Engineer: The target is a chemotaxis protein, or possibly one domain of it, and the binder is a nanobody.

Target sequence: MNAQRRNLIKAVLADLADLRGRVETIQSEEQDAFDNMPESLQATERGQANEAASEALDEALSAFDEIGSSLNEAMA

Starting nanobody: QVQLVESGGGLVQAGGSLRLSCAASESISSLNSIGWFRQAPGPEREFVATIVIALEAAYYRNSVKGRFTISRDNAKNTVYLQMNNMKPEDTAVYYCAASKRGGRFIASNFAYWGQGTQVTVSS

Predicted starting complex, target first:
């Protein structure tokens, strides 16, 4: 790993950090939509779809963190 | 297991500043994230700020953005929360918390917790 490639990877990590923040905002809005439903609506097919979307976005957040870990390992 | 010890809490007037410290018993480089939650009067611990270690990036609750800064000193295995322009609604018990997994910054995703330090902001 040379200094130029290390700097390129650091630039990618900065972009990942920004994208992670943007996905977190989307996840928060999806979760709020579900949380603001009455319990009876939360149990419906539409309410469950909102919860499932929120959970998928949460898994995307975890994936951002794993990509970051792998990129840091490459720079070691 | 990771042990976390907070310090720096206290009483401050509105507009004032405090700095919290969190000393970790192990290297924080093995964690996914380390940061701060707070519990005001009410049931839930709310996210305040965290560092995602691999991304070398700090994330903040919207209501503290621009006023609070999280930082770390790797040599001391310590995380800091600088709290400026404090408001009465910042009054809470502040907890240092850490997680080995990614995802949302919610209390249930954080496995390691300090005992908390009281922060009170008077008007």
């Amino acid at each position: 790993m040379n200094a130029q490639r290390r700097n390129l990877i650091k630039a990618v990590l900065a972009d990942l950090a920004d994208l992670r923040g943007r996905v977190e905002t989307i996840q928060s809005e999806e979760q709020d939509a579900f949380d603001n439903m009455p319990e009876s609506l939360q149990a419906t097919e539409r309410g469950q779809a909102n919860e499932a979307a929120s959970e998928a976005l949460d898994e995307a957040l975890s994936a951002f963190d794993e990509i970051g870990s792998s990129l840091n390992e490459a720079m070691a | 297991q990771v042990q976390l010890v907070e310090s720096g809490g206290g009483l401050v007037q509105a507009g004032g500043s405090l700095r919290l410290s969190c000393a970790a018993s192990e290297s924080i480089s093995s964690l996914n994230s380390i940061g701060w939650f707070r519990q005001a009067p009410g049931p839930e611990r709310e996210f305040v700020a965290t560092i995602v270690i691999a991304l070398e990036a700090a994330y903040y609750r919207n209501s503290v953005k621009g006023r609070f800064t999280i930082s770390r000193d790797n040599a001391k295995n310590t995380v800091y929360l600088q709290m400026n322009n404090m408001k009465p609604e910042d009054t809470a018990v502040y907890y240092c918390a850490a997680s080995k997994r990614g995802g949302r910054f919610i209390a249930s995703n954080f496995a390691y917790w300090g005992q908390g330090t009281q922060v009170t902001v008077s008007s």

What is the site like?

Analyst: It is a helical surface where acidic side chains surround an arginine and patches of small residues. All structures and binding effects here come from computation, with nothing measured. Numbering runs sequentially along each chain, without an antibody scheme.

In the starting design, the nanobody's CDR2 residues V52, L55 and Y59 gather around target R20, while A54 lies over target G68 and S69. In CDR1, N32 hydrogen-bonds to target D65, and CDR3 stretches across target E24, D58 and S62. Each mutant is compared with the baseline, the best design so far.

Engineer: What does Y59R in CDR2 do?

Analyst: Predicted affinity is lower. Tyrosine hydrogen-bonds to the backbone of target A17 and rests against A17, R20 and G21. Arginine keeps that bond and adds a salt bridge to target E24, but loses the packing. A flat ring over small helix residues seems worth more than the charge pair, so Y59 stays.

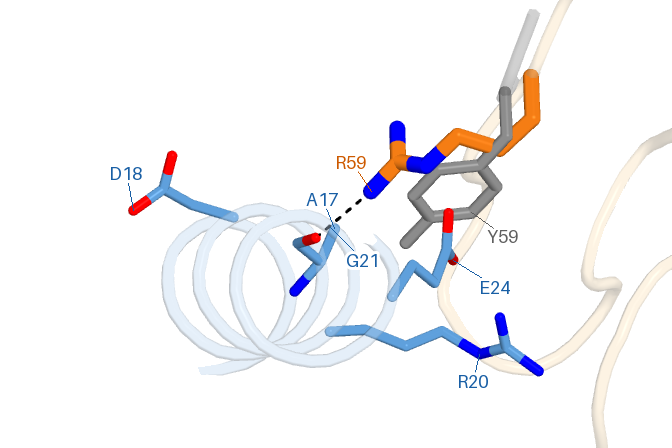
Y59R near target A17, R20, G21 and E24, with the old side chain gray, the new one orange and target residues blue. These views use one predicted model apiece and draw its polar contacts as dashes; some don't hold up in repeat predictions, and the text doesn't count them.

Engineer: How about V52W in CDR2 with N109H in CDR3?

Analyst: That mutant ranks far lower. In the baseline, V52 sits against target R20 and N109 only grazes target D58. The mutant has no reliable placement, so its contacts are unknown. Tryptophan may be too large for valine's space, though the histidine could also contribute.

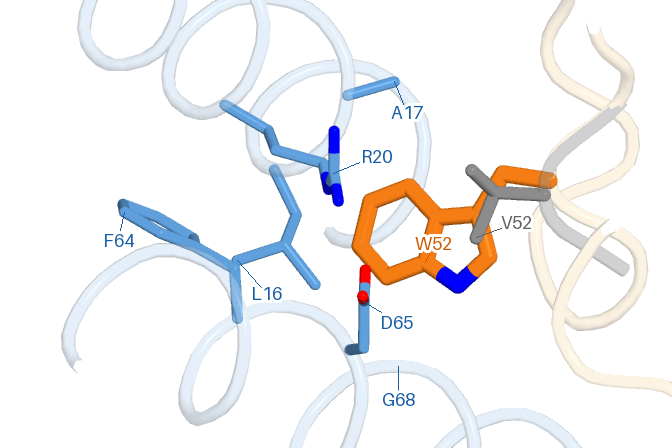
V52W with target L16, A17, R20, F64 and D65.

Engineer: And N32H together with Y59N?

Analyst: Predicted affinity falls sharply, and the binding mode becomes uncertain. The pair alters the hydrogen-bond partner of target D65 and removes the ring covering target A17, R20 and G21. Asparagine is probably too short to replace that ring, but the two effects cannot be separated.

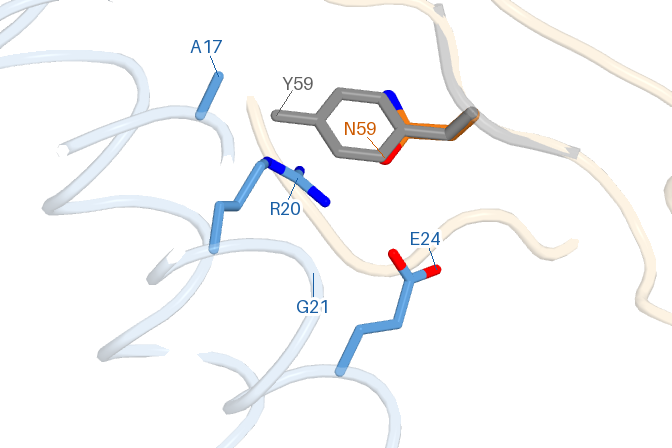
Y59N overlaid on the baseline pose, near target A17, R20, G21 and E24.

Engineer: What happens with A57G in CDR2 and G102R in CDR3?

Analyst: The mutant ranks higher and becomes the baseline. Position 57 just brushes target A17 either way. G102 offers only a backbone hydrogen bond to target S62, whereas arginine lays a long side chain along S62, D65 and E66. That bond goes, as do the binder's G103 bond to S62 and R104 packing against target Q27. Added contact and positive charge on an acidic patch plausibly outweigh those losses, although neither mutation is tested alone.

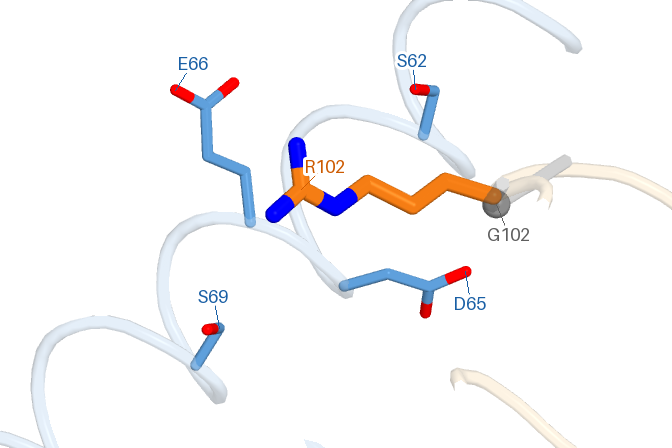
G102R beside target S62, D65, E66 and S69.

Engineer: What about A54V and L55A, both in CDR2?

Analyst: Predicted affinity is much lower, with no dependable model of the complex. Baseline A54 lies against target G68, and its backbone hydrogen-bonds to target N72. L55 nestles among target L16, A17 and R20. Valine may crowd a close approach to the helix, while alanine would leave leucine's space largely empty.

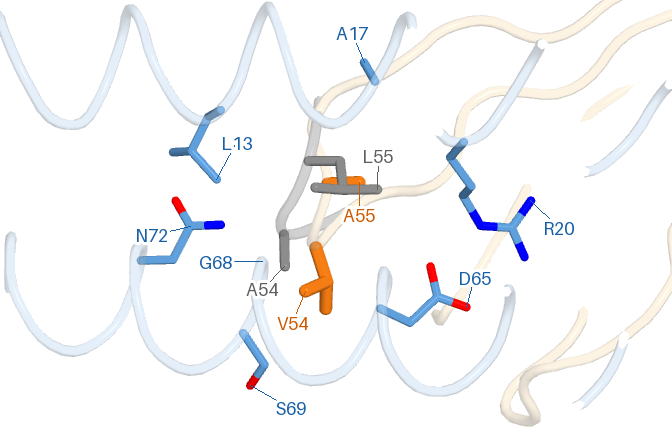
A54V and L55A near target A17, R20, G68, S69 and N72.

Engineer: In the same loop, how do V52P and L55S fare?

Analyst: They rank far below the baseline, and where the nanobody sits is unclear. Both original side chains give nonpolar contact with target R20, whose long stem offers a packing surface. Serine is small and polar, and proline restricts the backbone, so either could disturb this cluster.

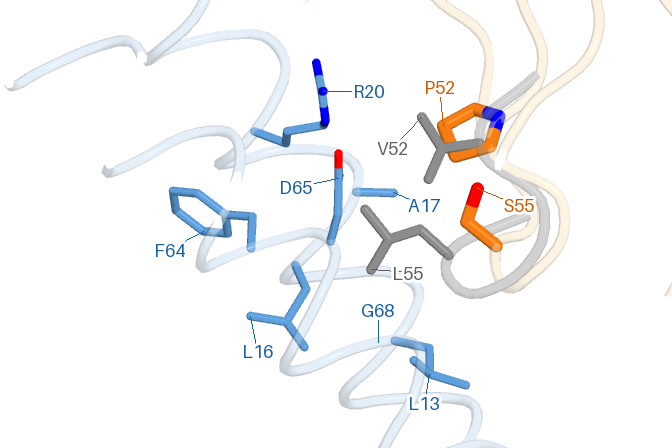
V52P and L55S overlaid on the baseline pose, near target L16, A17, R20 and F64.

Engineer: What does R104Y in CDR3 do by itself?

Analyst: It lowers predicted affinity greatly. R104 leans on target D58 and hydrogen-bonds to it through the backbone. Tyrosine could in principle keep that bond, yet no trustworthy pose emerges. Its broad, rigid ring may not fit where a flexible arginine does.

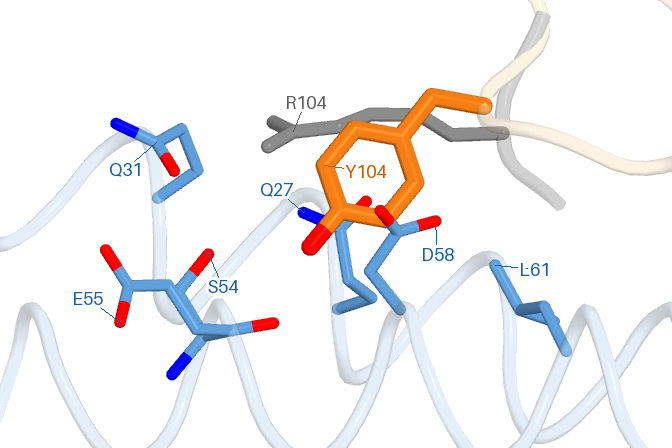
R104Y overlaid on the baseline pose, near target Q27, Q31, D58 and L61.

Engineer: And N32R alone?

Analyst: This ranks far lower, and the model cannot place it convincingly. N32 both touches and hydrogen-bonds to target D65. Arginine would complement that charge, but it is much longer and could come near target R20, another positive group. The position appears to need a compact polar partner.

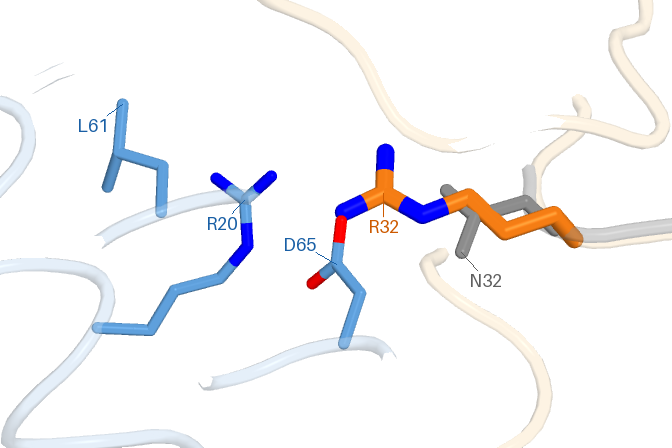
N32R overlaid on the baseline pose, near target R20, L61 and D65.

Engineer: How does G57V with R104A compare?

Analyst: Predicted affinity drops a long way. Valine now presses against target A17, and A104 keeps the backbone bond to target D58 while touching D58 and Q27. Elsewhere, binder R101 gains a salt bridge to D58, N109 a hydrogen bond to it, and F105 a backbone bond to target E24. Binder N32 loses its packing against D65. These mostly favorable-looking changes do not explain the drop, and the baseline stands.

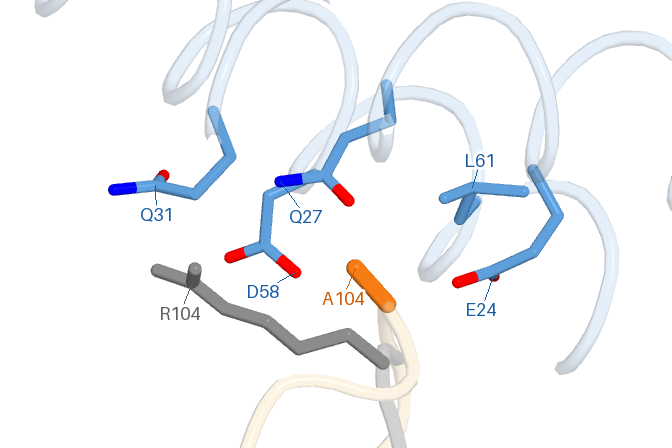
R104A among target E24, Q27, Q31, D58 and L61.

Engineer: What comes of N32Y with F105Q in CDR3?

Analyst: A far lower rank, without a well-defined complex. Tyrosine puts a large ring where asparagine meets target D65, and glutamine replaces the nonpolar surface that F105 sets against target R20 and E24. Crowding at one position or weaker packing at the other could be responsible.

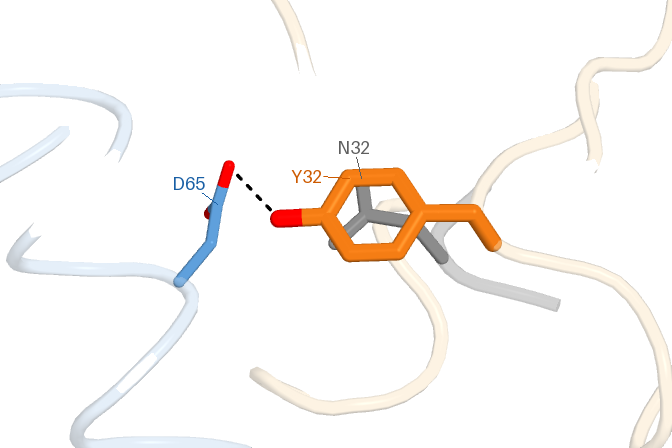
N32Y next to target D65.

Engineer: And R104T combined with F105L?

Analyst: Predicted affinity is higher, so both mutations join the baseline. Threonine retains the backbone bond to target D58 and adds another hydrogen bond to it, as suits a short hydroxyl side chain. Leucine keeps the packing against target R20 and E24 and gains a backbone bond to E24. Binder R101 also forms a salt bridge with D58.

Those last two gains also appear in the G57V and R104A mutant, so they are not sufficient alone. Threonine's extra bond may matter, but the credit belongs to the pair.

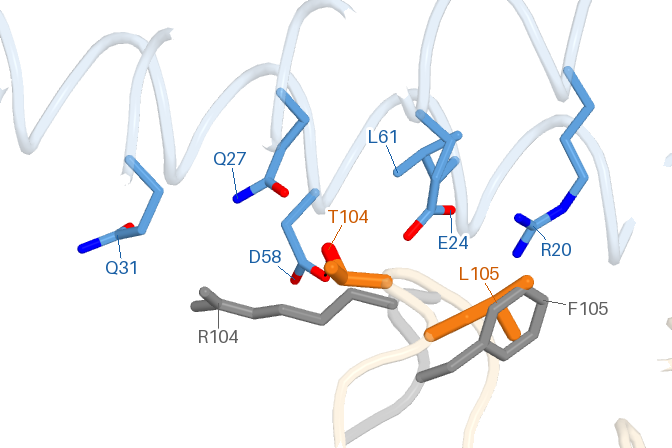
R104T and F105L with target R20, E24, Q27 and D58.

Engineer: What is the effect of N32L with R102Y?

Analyst: The mutant ranks much lower, and its position on the target is unresolved. Leucine cannot reproduce the side-chain hydrogen bond from N32 to target D65. In this baseline, R102 runs along target S62, D65 and E66 and forms a salt bridge with E66, which neutral tyrosine cannot do. Both changes plausibly suit this acidic patch less well.

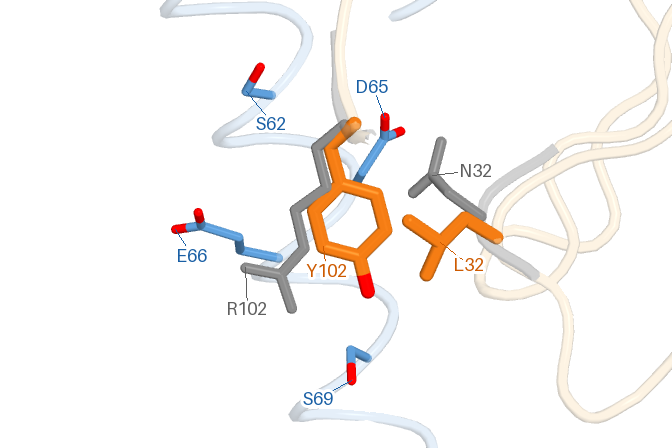
N32L and R102Y near target S62, D65, E66 and S69.

Engineer: What if R102Y is paired with G103D?

Analyst: Predicted affinity is far below the baseline, with no credible pose. Besides removing the R102 charge, this changes a glycine whose backbone hydrogen-bonds to target R20 and D65. Aspartate adds bulk at that close approach and negative charge near D65. Since R102Y never appears alone, its own cost is unknown.

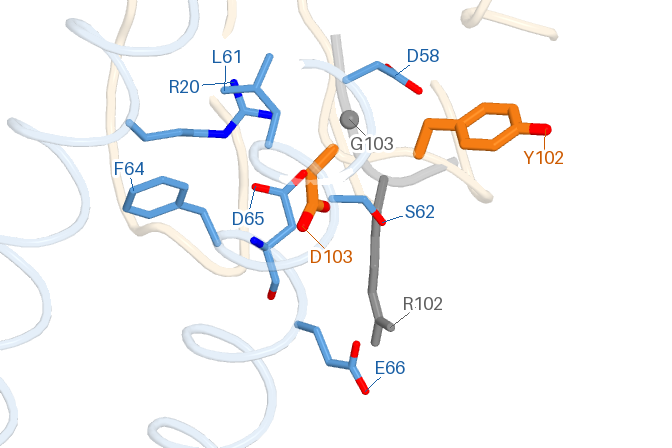
R102Y and G103D overlaid on the baseline pose, near target R20, S62, D65 and E66.

Engineer: How do A54N and L105Y turn out?

Analyst: They rank far lower and give no settled binding geometry. A54 fits closely over target G68 and S69 with its backbone bonded to N72, while L105 meets target R20 and E24. Asparagine may be too large for the first spot. At 105, phenylalanine's ring is accommodated in earlier baselines, so ring size alone is a doubtful explanation.

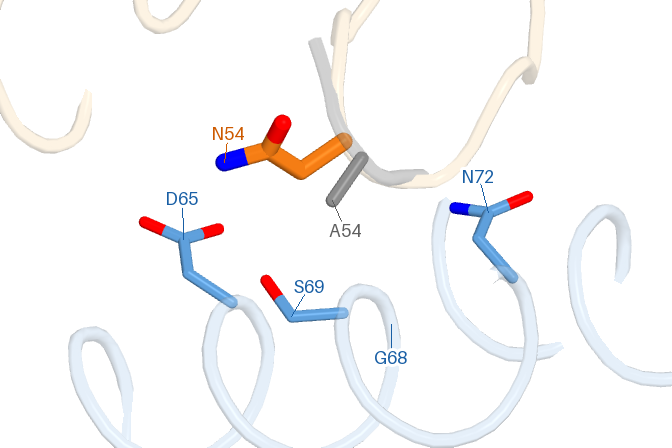
A54N beside target D65, G68, S69 and N72.

Engineer: What about Y59W with R101Y in CDR3?

Analyst: There is a large fall in predicted affinity, and the new contacts cannot be read reliably. Tryptophan stays aromatic but lacks the hydroxyl that probably makes the Y59 bond to target A17. R101Y removes the charge needed for the salt bridge to target D58. Either loss could count.

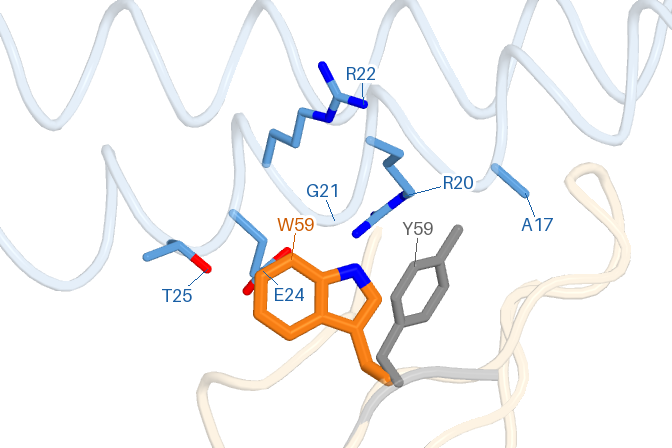
Y59W overlaid on the baseline pose, near target A17, R20, G21 and E24.

Engineer: What does E56N in CDR2 do?

Analyst: It ranks higher and is carried forward. Neither glutamate nor asparagine makes a persistent contact with the target, so contacts do not account for the gain. Removing a negative charge near an acidic protein might help, as might a change in the loop's preferred shape.

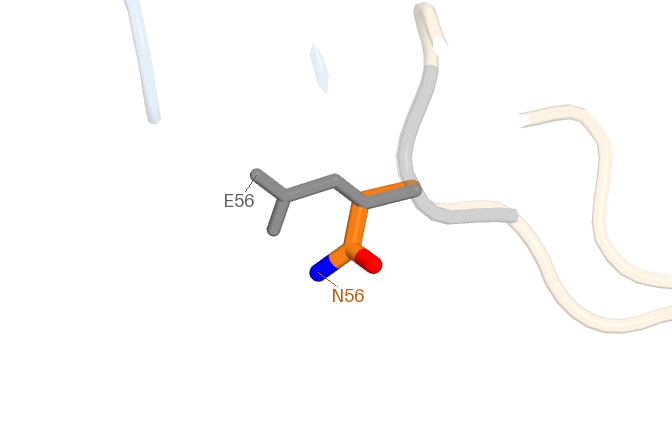
E56N, with no target residue close enough to be drawn.

Engineer: And G57A with L105Y?

Analyst: Predicted affinity is much lower, and the placement is uncertain. G57 only skims target A17, while L105 lies against target E24 and bonds to it through the backbone. Alanine merely restores the starting residue, and L105Y features in another low-ranking pair, which casts suspicion on tyrosine without isolating it.

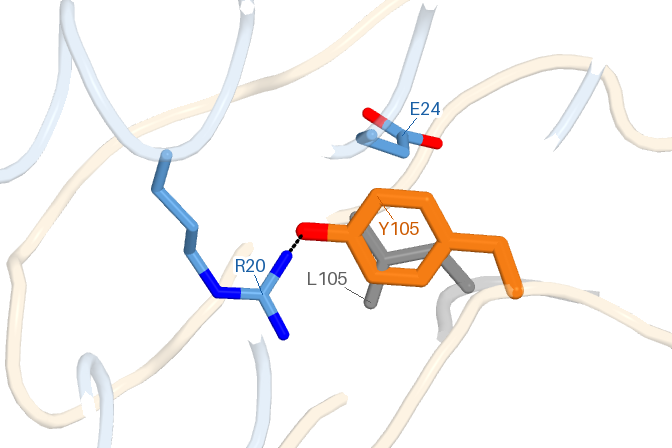
L105Y near target R20 and E24.

Engineer: Which design is best overall?

Analyst: The one carrying E56N, A57G, G102R, R104T and F105L. It ranks far higher than the start, and its interface is predicted with confidence.

Final nanobody: QVQLVESGGGLVQAGGSLRLSCAASESISSLNSIGWFRQAPGPEREFVATIVIALNGAYYRNSVKGRFTISRDNAKNTVYLQMNNMKPEDTAVYYCAASKRRGTLIASNFAYWGQGTQVTVSS

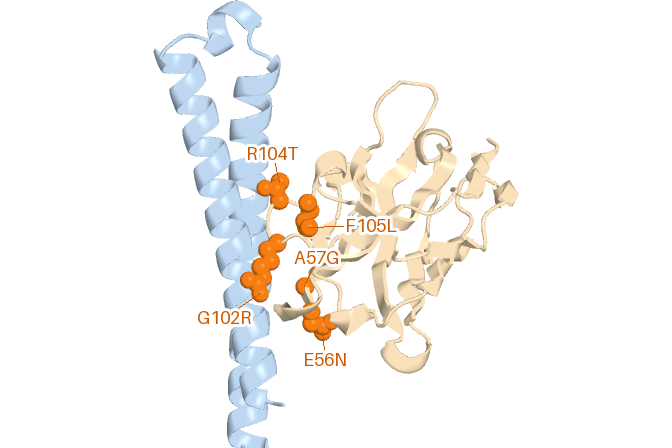
The final complex, with the target pale blue, the binder pale orange and side chains that differ from the start as orange spheres.

Engineer: So what does this target want from a binder?

Analyst: The predictions favor close nonpolar packing around target A17 and R20, supplied by binder V52, L55 and Y59, with tyrosine also bonding to the helix backbone. Small residues suit the close approaches: A54 over target G68 and S69, and G103 at target R20 and D65.

On the acidic side, they favor compact N32 for target D65, R102 along S62, D65 and E66, and R101 with T104 for D58. L105 provides nonpolar contact and a backbone bond at target E24. At the edge, they prefer asparagine to glutamate at binder position 56, alongside G57.

They disfavor arginine at binder positions 32 and 59 and tyrosine at 104, so opposite charge or extra bulk is not enough without fit. With less certainty, because those mutations come in pairs, they argue against shrinking L55, enlarging V52, A54 or G103, removing the charges at 101 and 102, and placing tyrosine or glutamine at 105.